The target is the bacterial ribonuclease VapC.

Target sequence: MIVVDTSVVVRLVVGGRDGAEAARLFRQDPEWAGPAILISGVRRVLLGLVRRGSLTVEQAKAMCDDAALALGGRIVTVPSARVIDAALECGLSAEQAEFVVVARELGVPLATGDRAALSAARDVAIWVGTG

Starting nanobody, numbered sequentially along the chain: EVQLLESGGGEVQPGGSLRLSCAASGFTFSLSSMSWYRQAPGKQREWVSTIGVQGITFYAESVKGRFTISRDNAKNTLYLQMSSLRAEDTAVYYCAKNKLFAILPSEANVEYWGQGTLVTVKP

Backbone model:
Amino acid sequence: MIVVDTSVVVRLVVGGRDGAEAARLFRQDPEWAGPAILISGVRRVLLGLVRRGSLTVEQAKAMCDDAALALGGRIVTVPSARVIDAALECGLSAEQAEFVVVARELGVPLATGDRAALSAARDVAIWVGTG
Amino acid sequence: EVQLLESGGGEVQPGGSLRLSCAASGFTFSLSSMSWYRQAPGKQREWVSTIGVQGITFYAESVKGRFTISRDNAKNTLYLQMSSLRAEDTAVYYCAKNKLFAILPSEANVEYWGQGTLVTVKP
């Protein structure tokens, strides 16, 4: 089991050259988990791609459904107090800190394409690049 | 080892029908988006259709309404039902295994190709 952030899920479901590392990660560990805000983040990014003309509406809807499938209902809730503590400790937003807290509570890595999370949460964060 | 074995190609009259099959092995078929591509003589390979892991389908404009992609995850088999065939449909048809969920019509999403099966629509 591994915790993933929005960047990693989007790369998986959009695919292409930028999705190769996310695809390899999923083959190695298909039990992806995350907080509920992950799903909202995926919707936001994919809708942005529709508005920029990079995706059709039908493609974005299918990709949202594939993101939900990849998570397999492994949505983890963590105490607000721990999220606030981690955000202040790490210098992260509350949203970024929530991913870090989920990974810490589960005792598993956080796969991220976000340099802020990678730098701030070295105890759990692992890099997933493009390529 | 990943294998994709196409069958069902052949000669057909204009307006005729064919059903292509692609027997897949060596990977978890149900977790892969699958596509058909085709290549006419002297032309670039072009995308025909994609079916996602949850069964949503996409088609090139040139085949929309005439071709139907489907999958049978219990048999690890991809299908392409072709109807109202035209001379311009003459091509080698390739089964393609995409990177996991990838549904965009790009060869950059293709991990493995089949050997192809020839479809000839007689003039």
């Amino acid at each position: 089991m591994i915790v993933v952030d929005t960047s990693v899920v989007v790369r998986l479901v959009v695919g292409g050259r930028d999705g190769a590392e996310a695809a390899r990660l999923f083959r190695q560990d298909p039990e992806w988990a995350g907080p509920a805000i992950l799903i909202s983040g995926v919707r936001r990014v994919l809708l942005g791609l529709v508005r920029r003309g990079s995706l059709t509406v039908e493609q974005a809807k299918a990709m949202c459904d594939d993101a939900a499938l990849a998570l397999g209902g492994r949505i983890v809730t963590v105490p607000s107090a721990r999220v606030i503590d981690a955000a202040l400790e790490c210098g992260l937003s509350a949203e970024q800190a929530e991913f870090v807290v989920v990974a810490r509570e589960l005792g598993v890595p956080l796969a991220t394409g976000d340099r802020a999370a990678l730098s701030a949460a070295r105890d759990v964060a692992i890099w997933v690049g493009t390529g | 080892e990943v294998q994709l074995l196409e069958s069902g190609g052949g000669e057909v009259q204009p307006g005729g029908s064919l059903r292509l099959s692609c027997a897949a092995s060596g990977f978890t078929f149900s977790l892969s988006s699958m596509s058909w591509y085709r290549q006419a003589p002297g032309k670039q390979r072009e995308w025909v259709s994609t079916i996602g892991v949850q069964g949503i389908t996409f088609y090139a404009e040139s085949v929309k309404g005439r071709f139907t992609i489907s999958r049978d995850n219990a048999k690890n088999t991809l299908y392409l039902q072709m109807s109202s065939l035209r001379a311009e449909d003459t091509a080698v048809y390739y089964c393609a295994k995409n990177k996991l969920f990838a549904i965009l019509p790009s060869e950059a999403n293709v991990e493995y190709w089949g050997q192809g099966t020839l479809v000839t629509v007689k003039p």

Every structure and binding outcome here comes from computation, with nothing measured experimentally.

## Design 1: Gln54Asn + Phe58Lys + Ile103Thr

In the binder's CDR2, Gln54 hydrogen-bonds to target Asp66 and the Asp65 backbone, while Phe58 rests on Glu58 and Gln59. In CDR3, Ile103 meets target Gln59 and Met63. With all three swapped, predicted binding is much weaker and no reliable pose emerges. Lost hydrophobic contact may contribute, but no single swap can be blamed.

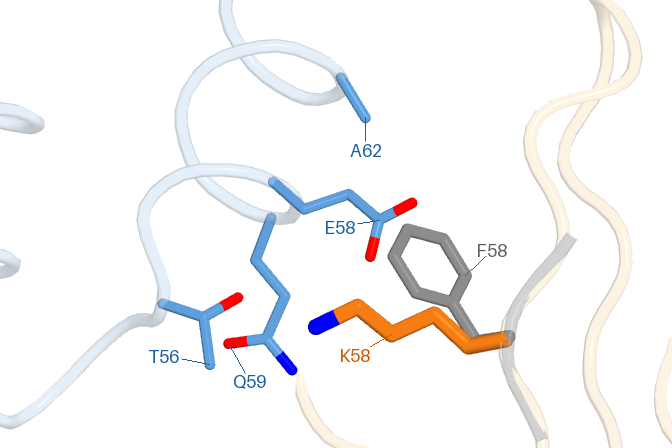
Phe58Lys beside target Glu58, Gln59 and Ala62, with the old side chain gray, the new one orange and target residues blue. In every panel, a dashed line is a polar contact in that particular model; a bond that most other predictions lack is treated as absent in the text.

## Design 2: Ala102Tyr

Ala102 in CDR3 only grazes target Val13, Val14 and Gly15. Tyrosine here ranks worse than the parent sequence. The binder's placement becomes uncertain, perhaps because a large ring has little room so close to the target backbone.

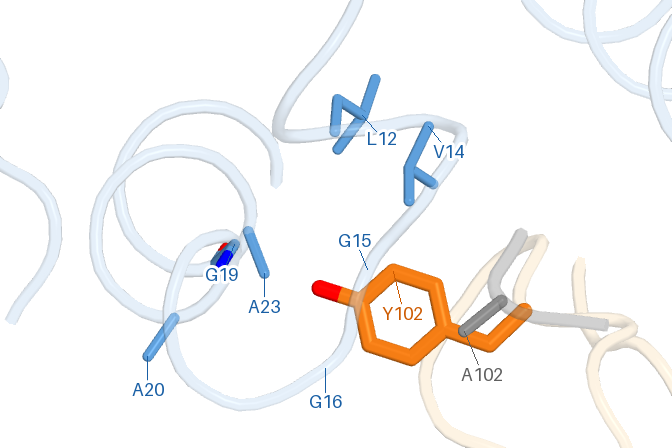
Ala102Tyr near target Leu12, Val14, Gly15 and Gly16.

## Design 3: Ile56Gly + Phe101Leu + Leu104Phe

Ile56 in CDR2 lies against target Glu58 and Ala62. In CDR3, Phe101 sits among target Leu12, Phe26, Asp66 and Ala70, and Leu104 covers Leu55, Gln59 and Met63. The combination is predicted to be very damaging and gives no dependable complex. Both CDR3 positions stay hydrophobic, so shape may matter there, though glycine could also loosen CDR2.

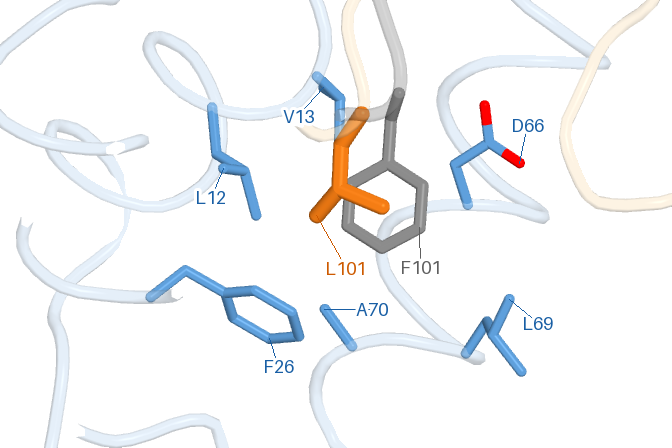
Phe101Leu among target Leu12, Phe26, Asp66 and Ala70.

## Design 4: Ala108Glu

Ala108 in CDR3 makes slight contact with target Gly16 and Arg17. Predicted binding is essentially unchanged by glutamate, and the parent sequence stays. Glu108 does form a salt bridge with Arg17, but the cost of taking both charges out of water may cancel the attraction.

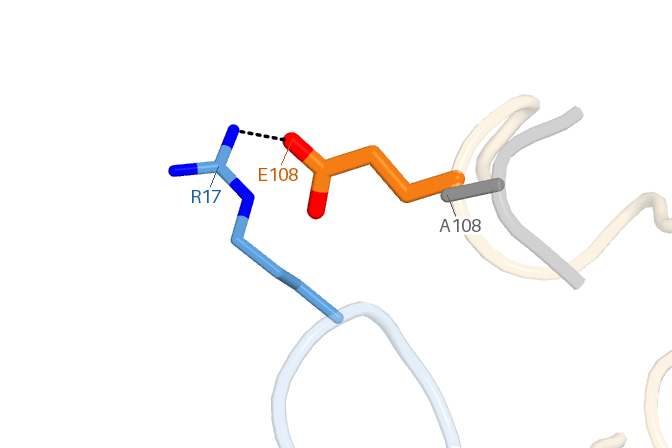
Ala108Glu next to target Arg17.

## Design 5: Leu100Phe + Phe101Leu

These CDR3 neighbors trade side chains. Both start against target Leu12 and Phe26, with Leu100 also reaching Ala23 and Arg27, and Phe101 reaching Asp66 and Ala70. The exchange ranks far worse, with no trustworthy pose. Since the composition is identical, this largely nonpolar patch seems sensitive to where the ring sits.

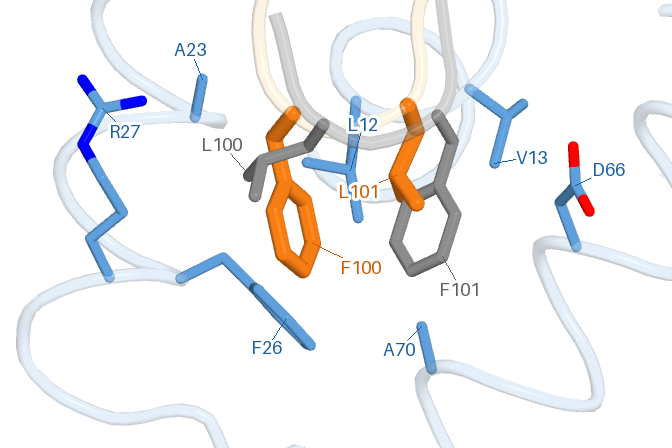
Leu100Phe + Phe101Leu with target Leu12, Phe26, Arg27 and Asp66.

## Design 6: Ile56Ser + Ala108Glu

Serine replaces binder Ile56, which leans on target Glu58 and Ala62, while glutamate again replaces Ala108 near target Arg17. Predicted binding is improved, and both swaps enter the parent sequence. Ser56 just brushes Ala62, and Glu108 has only marginal contact with Arg17. Because Ala108Glu alone is neutral, serine is the likelier contributor, possibly as a small polar group better suited to the acidic Glu58.

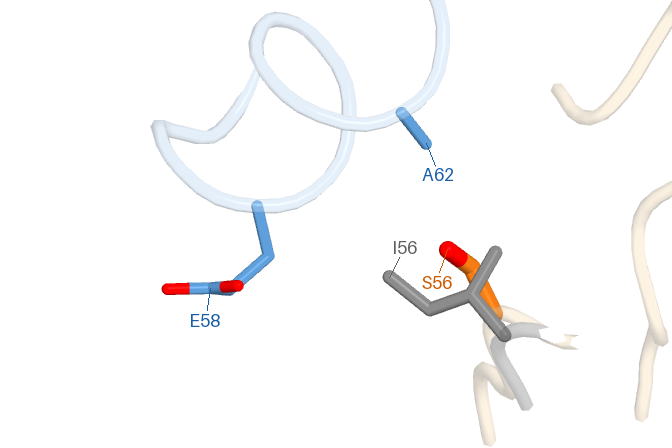
Ile56Ser beside target Glu58 and Ala62.

## Design 7: Glu108Trp

The binder's newly acquired Glu108 hardly reaches target Arg17. Tryptophan is predicted to be tolerated, but brings no gain and is not kept. Its ring lies against target Gly16 and Arg17, suggesting that extra contact at this edge is worth little.

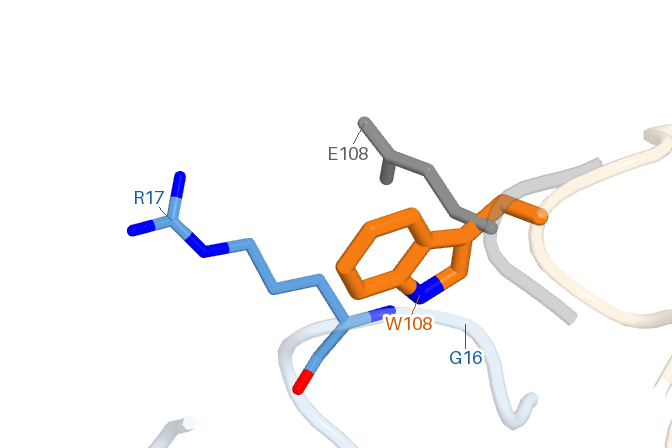
Glu108Trp by target Gly16 and Arg17.

## Design 8: Gln54Trp + Ile103Ser + Asn109Leu

Binder Gln54 hydrogen-bonds to target Asp65 and Asp66, Ile103 contacts Gln59 and Met63, and Asn109 in CDR3 bonds to the Gly16 backbone. Predicted binding is sharply reduced by these swaps, and the new contacts cannot be read reliably. Removing two hydrogen-bonding amides and a nonpolar contact offers several possible causes.

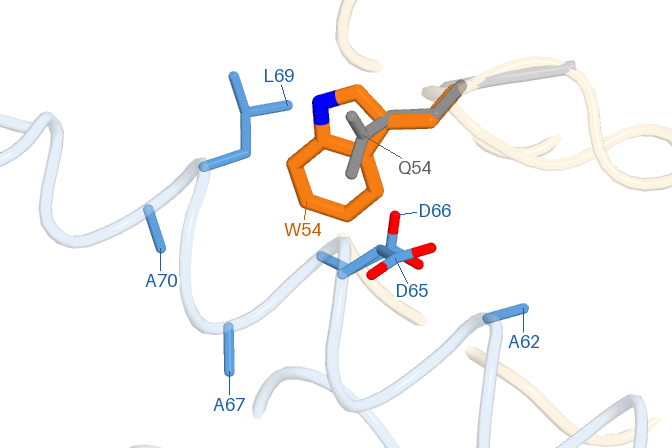
Gln54Trp near target Asp65, Asp66 and Leu69.

## Design 9: Leu31Ile

Leu31 in CDR1 lightly touches target Phe26. Its isomer isoleucine ranks about the same, so leucine stays. Ile31 has no consistent target contact, and the original touch is probably too slight to be missed.

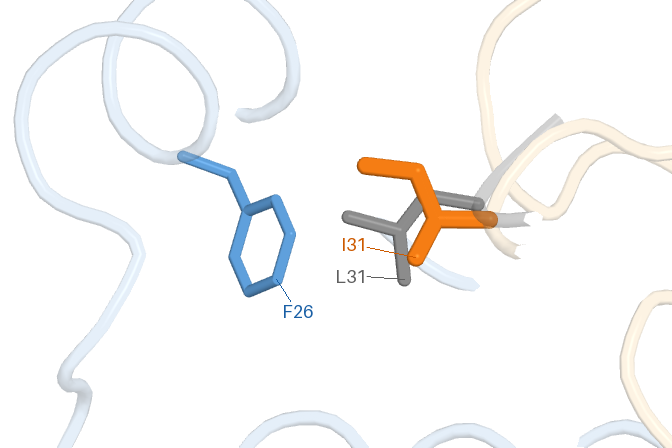
Leu31Ile near target Phe26.

## Design 10: Ala102Met + Ile103Gln + Glu111Gln

Within CDR3, Ala102 skims target Leu12 through Gly15, Ile103 rests on Gln59 and Met63, and Glu111 forms a salt bridge with Arg27. This design ranks far below the parent sequence and has no well-defined pose. Crowding at 102, added polarity at 103 and the lost charge pair could each play a part.

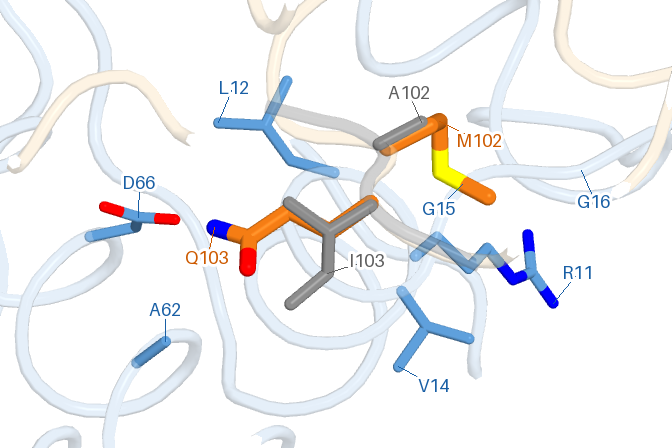
Ala102Met + Ile103Gln with target Leu12, Val14, Gly15, Ala62 and Asp66.

## Design 11: Val53Ile + Phe58Tyr + Phe101Leu

Val53 in CDR2 sits at the fringe of target Asp66 and Leu69. Binder Phe58 covers target Glu58 and Gln59, and Phe101 occupies the patch around Leu12 and Phe26. Together these conservative swaps are predicted to be severely damaging, leaving the binding mode unresolved. Every design containing Phe101Leu has fared badly, which casts suspicion on losing that ring without isolating it.

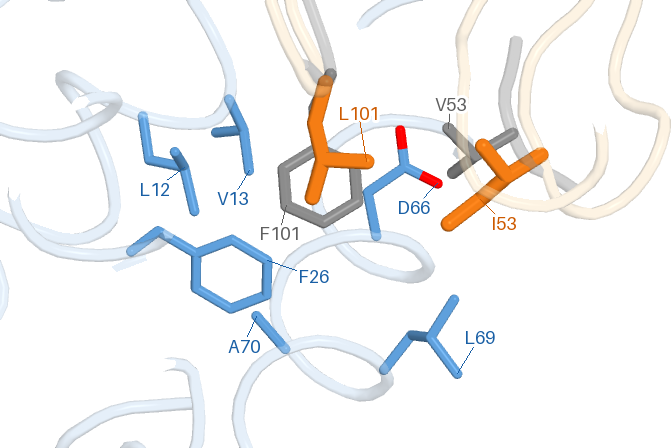
Val53Ile + Phe101Leu among target Leu12, Phe26, Asp66 and Leu69.

## Design 12: Leu100Ile

Binder Leu100 contacts target Leu12, Ala23, Phe26 and Arg27. Isoleucine is predicted to be advantageous and joins the parent sequence. Ile100 retains only the Phe26 contact, so added packing cannot explain the gain. Branching nearer the backbone might let CDR3 settle more comfortably.

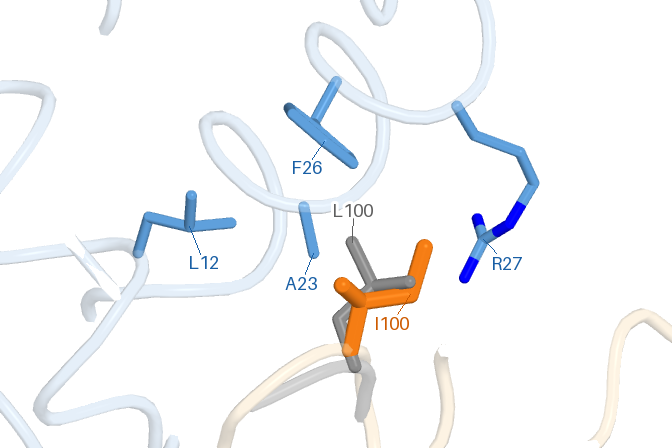
Leu100Ile with target Leu12, Ala23, Phe26 and Arg27.

## Design 13: Gln54His + Ile103Tyr + Glu111Tyr

Rings replace three binder side chains: Gln54 at target Asp65 and Asp66, Ile103 at Gln59 and Met63, and Glu111 at Arg27. Predicted binding is far weaker, and no convincing pose is found. Tyrosine cannot reproduce the salt bridge, and the added bulk may fit poorly against the target helix.

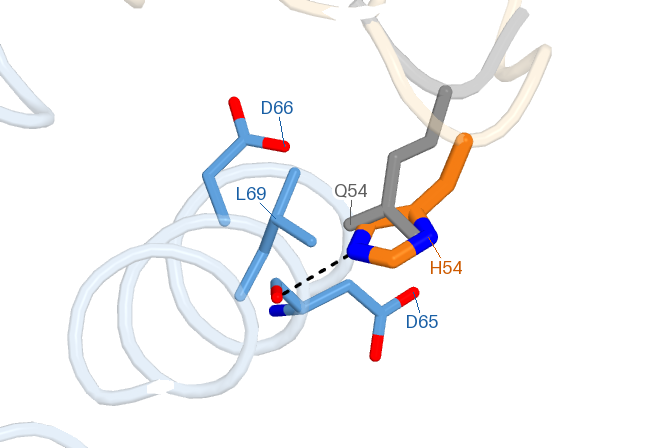
Gln54His beside target Asp65, Asp66 and Leu69.

## Design 14: Phe58Ser + Leu104His + Glu108Thr

Binder Phe58 and Leu104 together cover target Leu55, Glu58, Gln59 and Met63, while Glu108 grazes Arg17. The variant ranks much worse and cannot be placed with confidence. Position 108 has accepted very different residues, so the two lost hydrophobic side chains are the likelier cause.

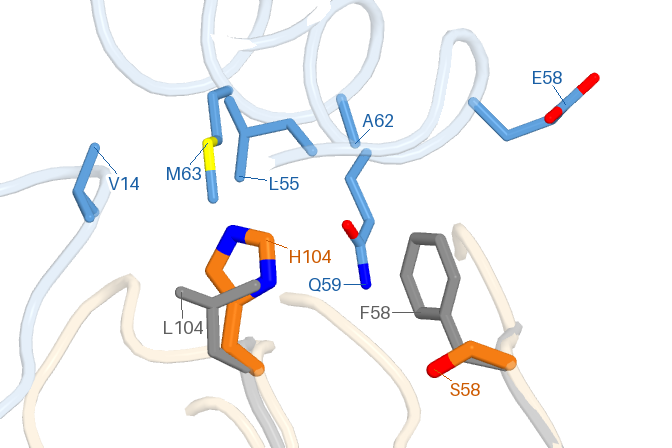
Phe58Ser + Leu104His near target Leu55, Glu58, Gln59 and Met63.

## Design 15: Phe58Thr + Lys99Met + Asn109Leu

Lys99 and Asn109 in CDR3 both hydrogen-bond to the backbone of target Gly16, and binder Phe58 lies on Glu58 and Gln59. Swapping all three greatly reduces predicted binding, with no reliable structure to inspect. Methionine and leucine side chains cannot supply those bonds, although losing the ring could matter as much.

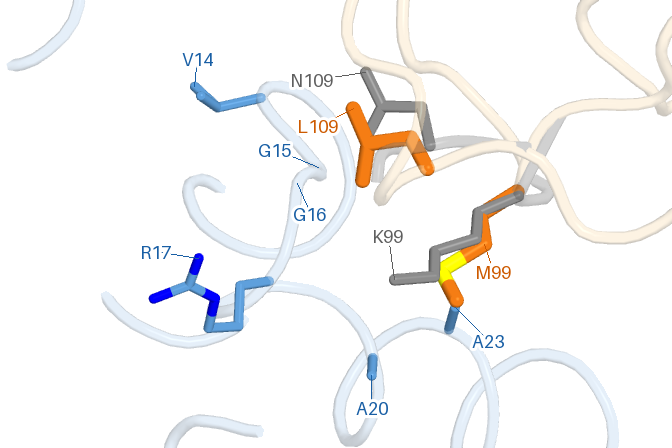
Lys99Met + Asn109Leu around target Gly15, Gly16 and Arg17.

## Design 16: Gln54Asn

Binder Gln54 bonds to target Asp66 and the Asp65 backbone, and also rests against Leu69. Shortening it by one methylene gives weaker predicted binding. Asn54 keeps the Asp66 bond, loses Asp65 and Leu69, and bonds to the target's Ala62 backbone. Satisfying the shorter amide may hold CDR2 in a less favorable position.

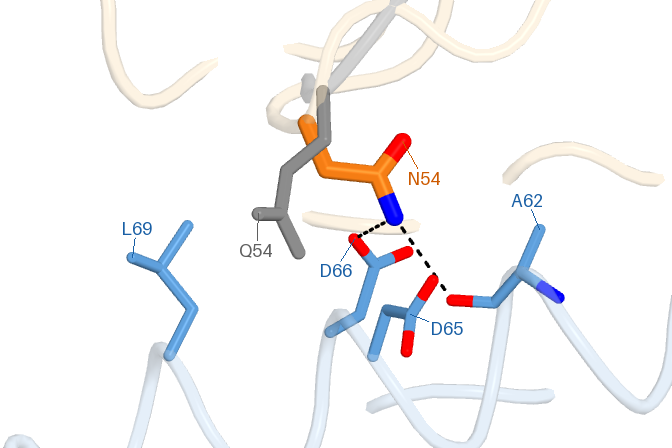
Gln54Asn with target Ala62, Asp65, Asp66 and Leu69.

## Design 17: Gln54Gly + Ile100Gly + Glu108Asp

Binder Gln54 engages target Asp65, Asp66 and Leu69, Ile100 touches Phe26, and Glu108 skims Arg17. Predicted binding is greatly improved, and all three swaps are carried forward.

Gly54 bonds to Asp66 through its backbone, Gly100 only brushes target Leu12 and Ala23, and Asp108 has no lasting contact. Elsewhere, binder Leu31, Val53 and Phe101 gain packing against target Phe26, Asp66 and Val13, respectively, while Ile103 loses Gln59. Removing side chains may let the neighbors seat more closely, though the individual contributions cannot be separated.

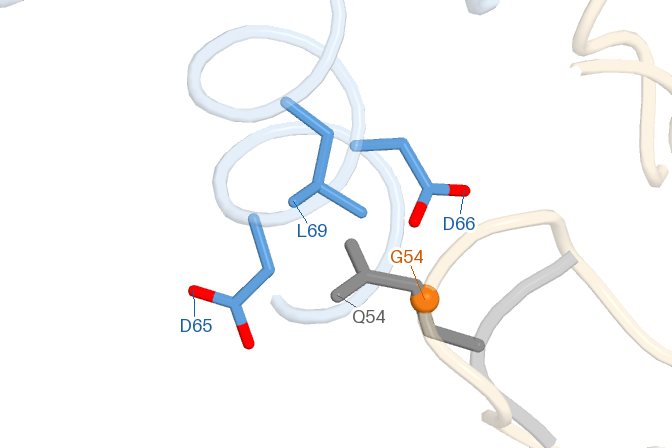
Gln54Gly beside target Asp65, Asp66 and Leu69.

## Design 18: Ile103Asp

Binder Ile103 now rests on target Met63 alone. Aspartate ranks far worse than the parent sequence. It lands close to target Asp66, so charge repulsion probably compounds the loss of nonpolar contact. Binder Val53 also loses Asp66, and Leu104 shifts from target Leu55 and Gln59 to Val14.

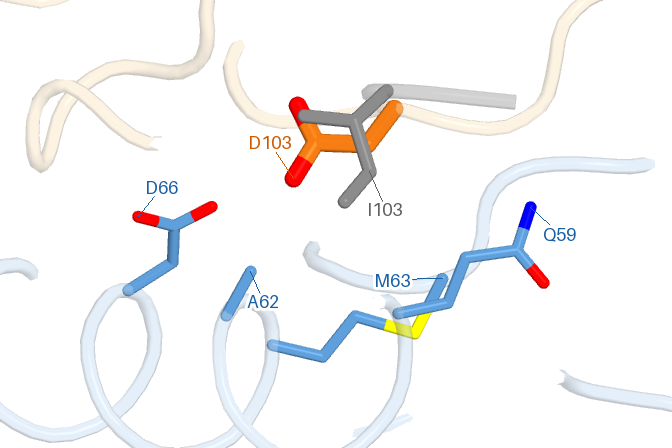
Ile103Asp near target Gln59, Met63 and Asp66.

## What the predictions favor

Design 17 is the best overall and ranks far above the start, carrying Gln54Gly + Ile56Ser + Leu100Gly + Ala108Asp.

Final sequence: EVQLLESGGGEVQPGGSLRLSCAASGFTFSLSSMSWYRQAPGKQREWVSTIGVGGSTFYAESVKGRFTISRDNAKNTLYLQMSSLRAEDTAVYYCAKNKGFAILPSEDNVEYWGQGTLVTVKP

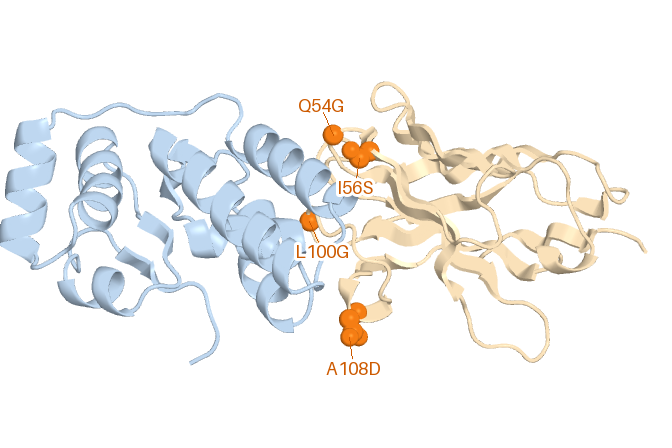
The final complex, with the target pale blue, the binder pale orange and side chains that differ from the start as orange spheres.

The predictions favor a hydrophobic center on the binder: aromatic Phe101 against target Leu12, Val13 and Phe26, and aliphatic Ile103 and Leu104 around Met63. Binder Phe58 adds a ring over target Glu58, Gln59 and Ala62, with Leu31 and Val53 providing further packing. Polar anchors come from the binder's Asn109 amide at the Gly16 backbone and acidic Glu111 at Arg27. Support for most of these preferences comes from modelled contacts and combined swaps.

Around that center, the best-ranked combination has small residues at binder positions 54, 56 and 100, while 108 is permissive. The predictions argue most directly against negative charge at 103, a large ring at 102 and asparagine at 54. They also discourage replacing several core contacts at once, or assuming that an extra contact at the edge will help.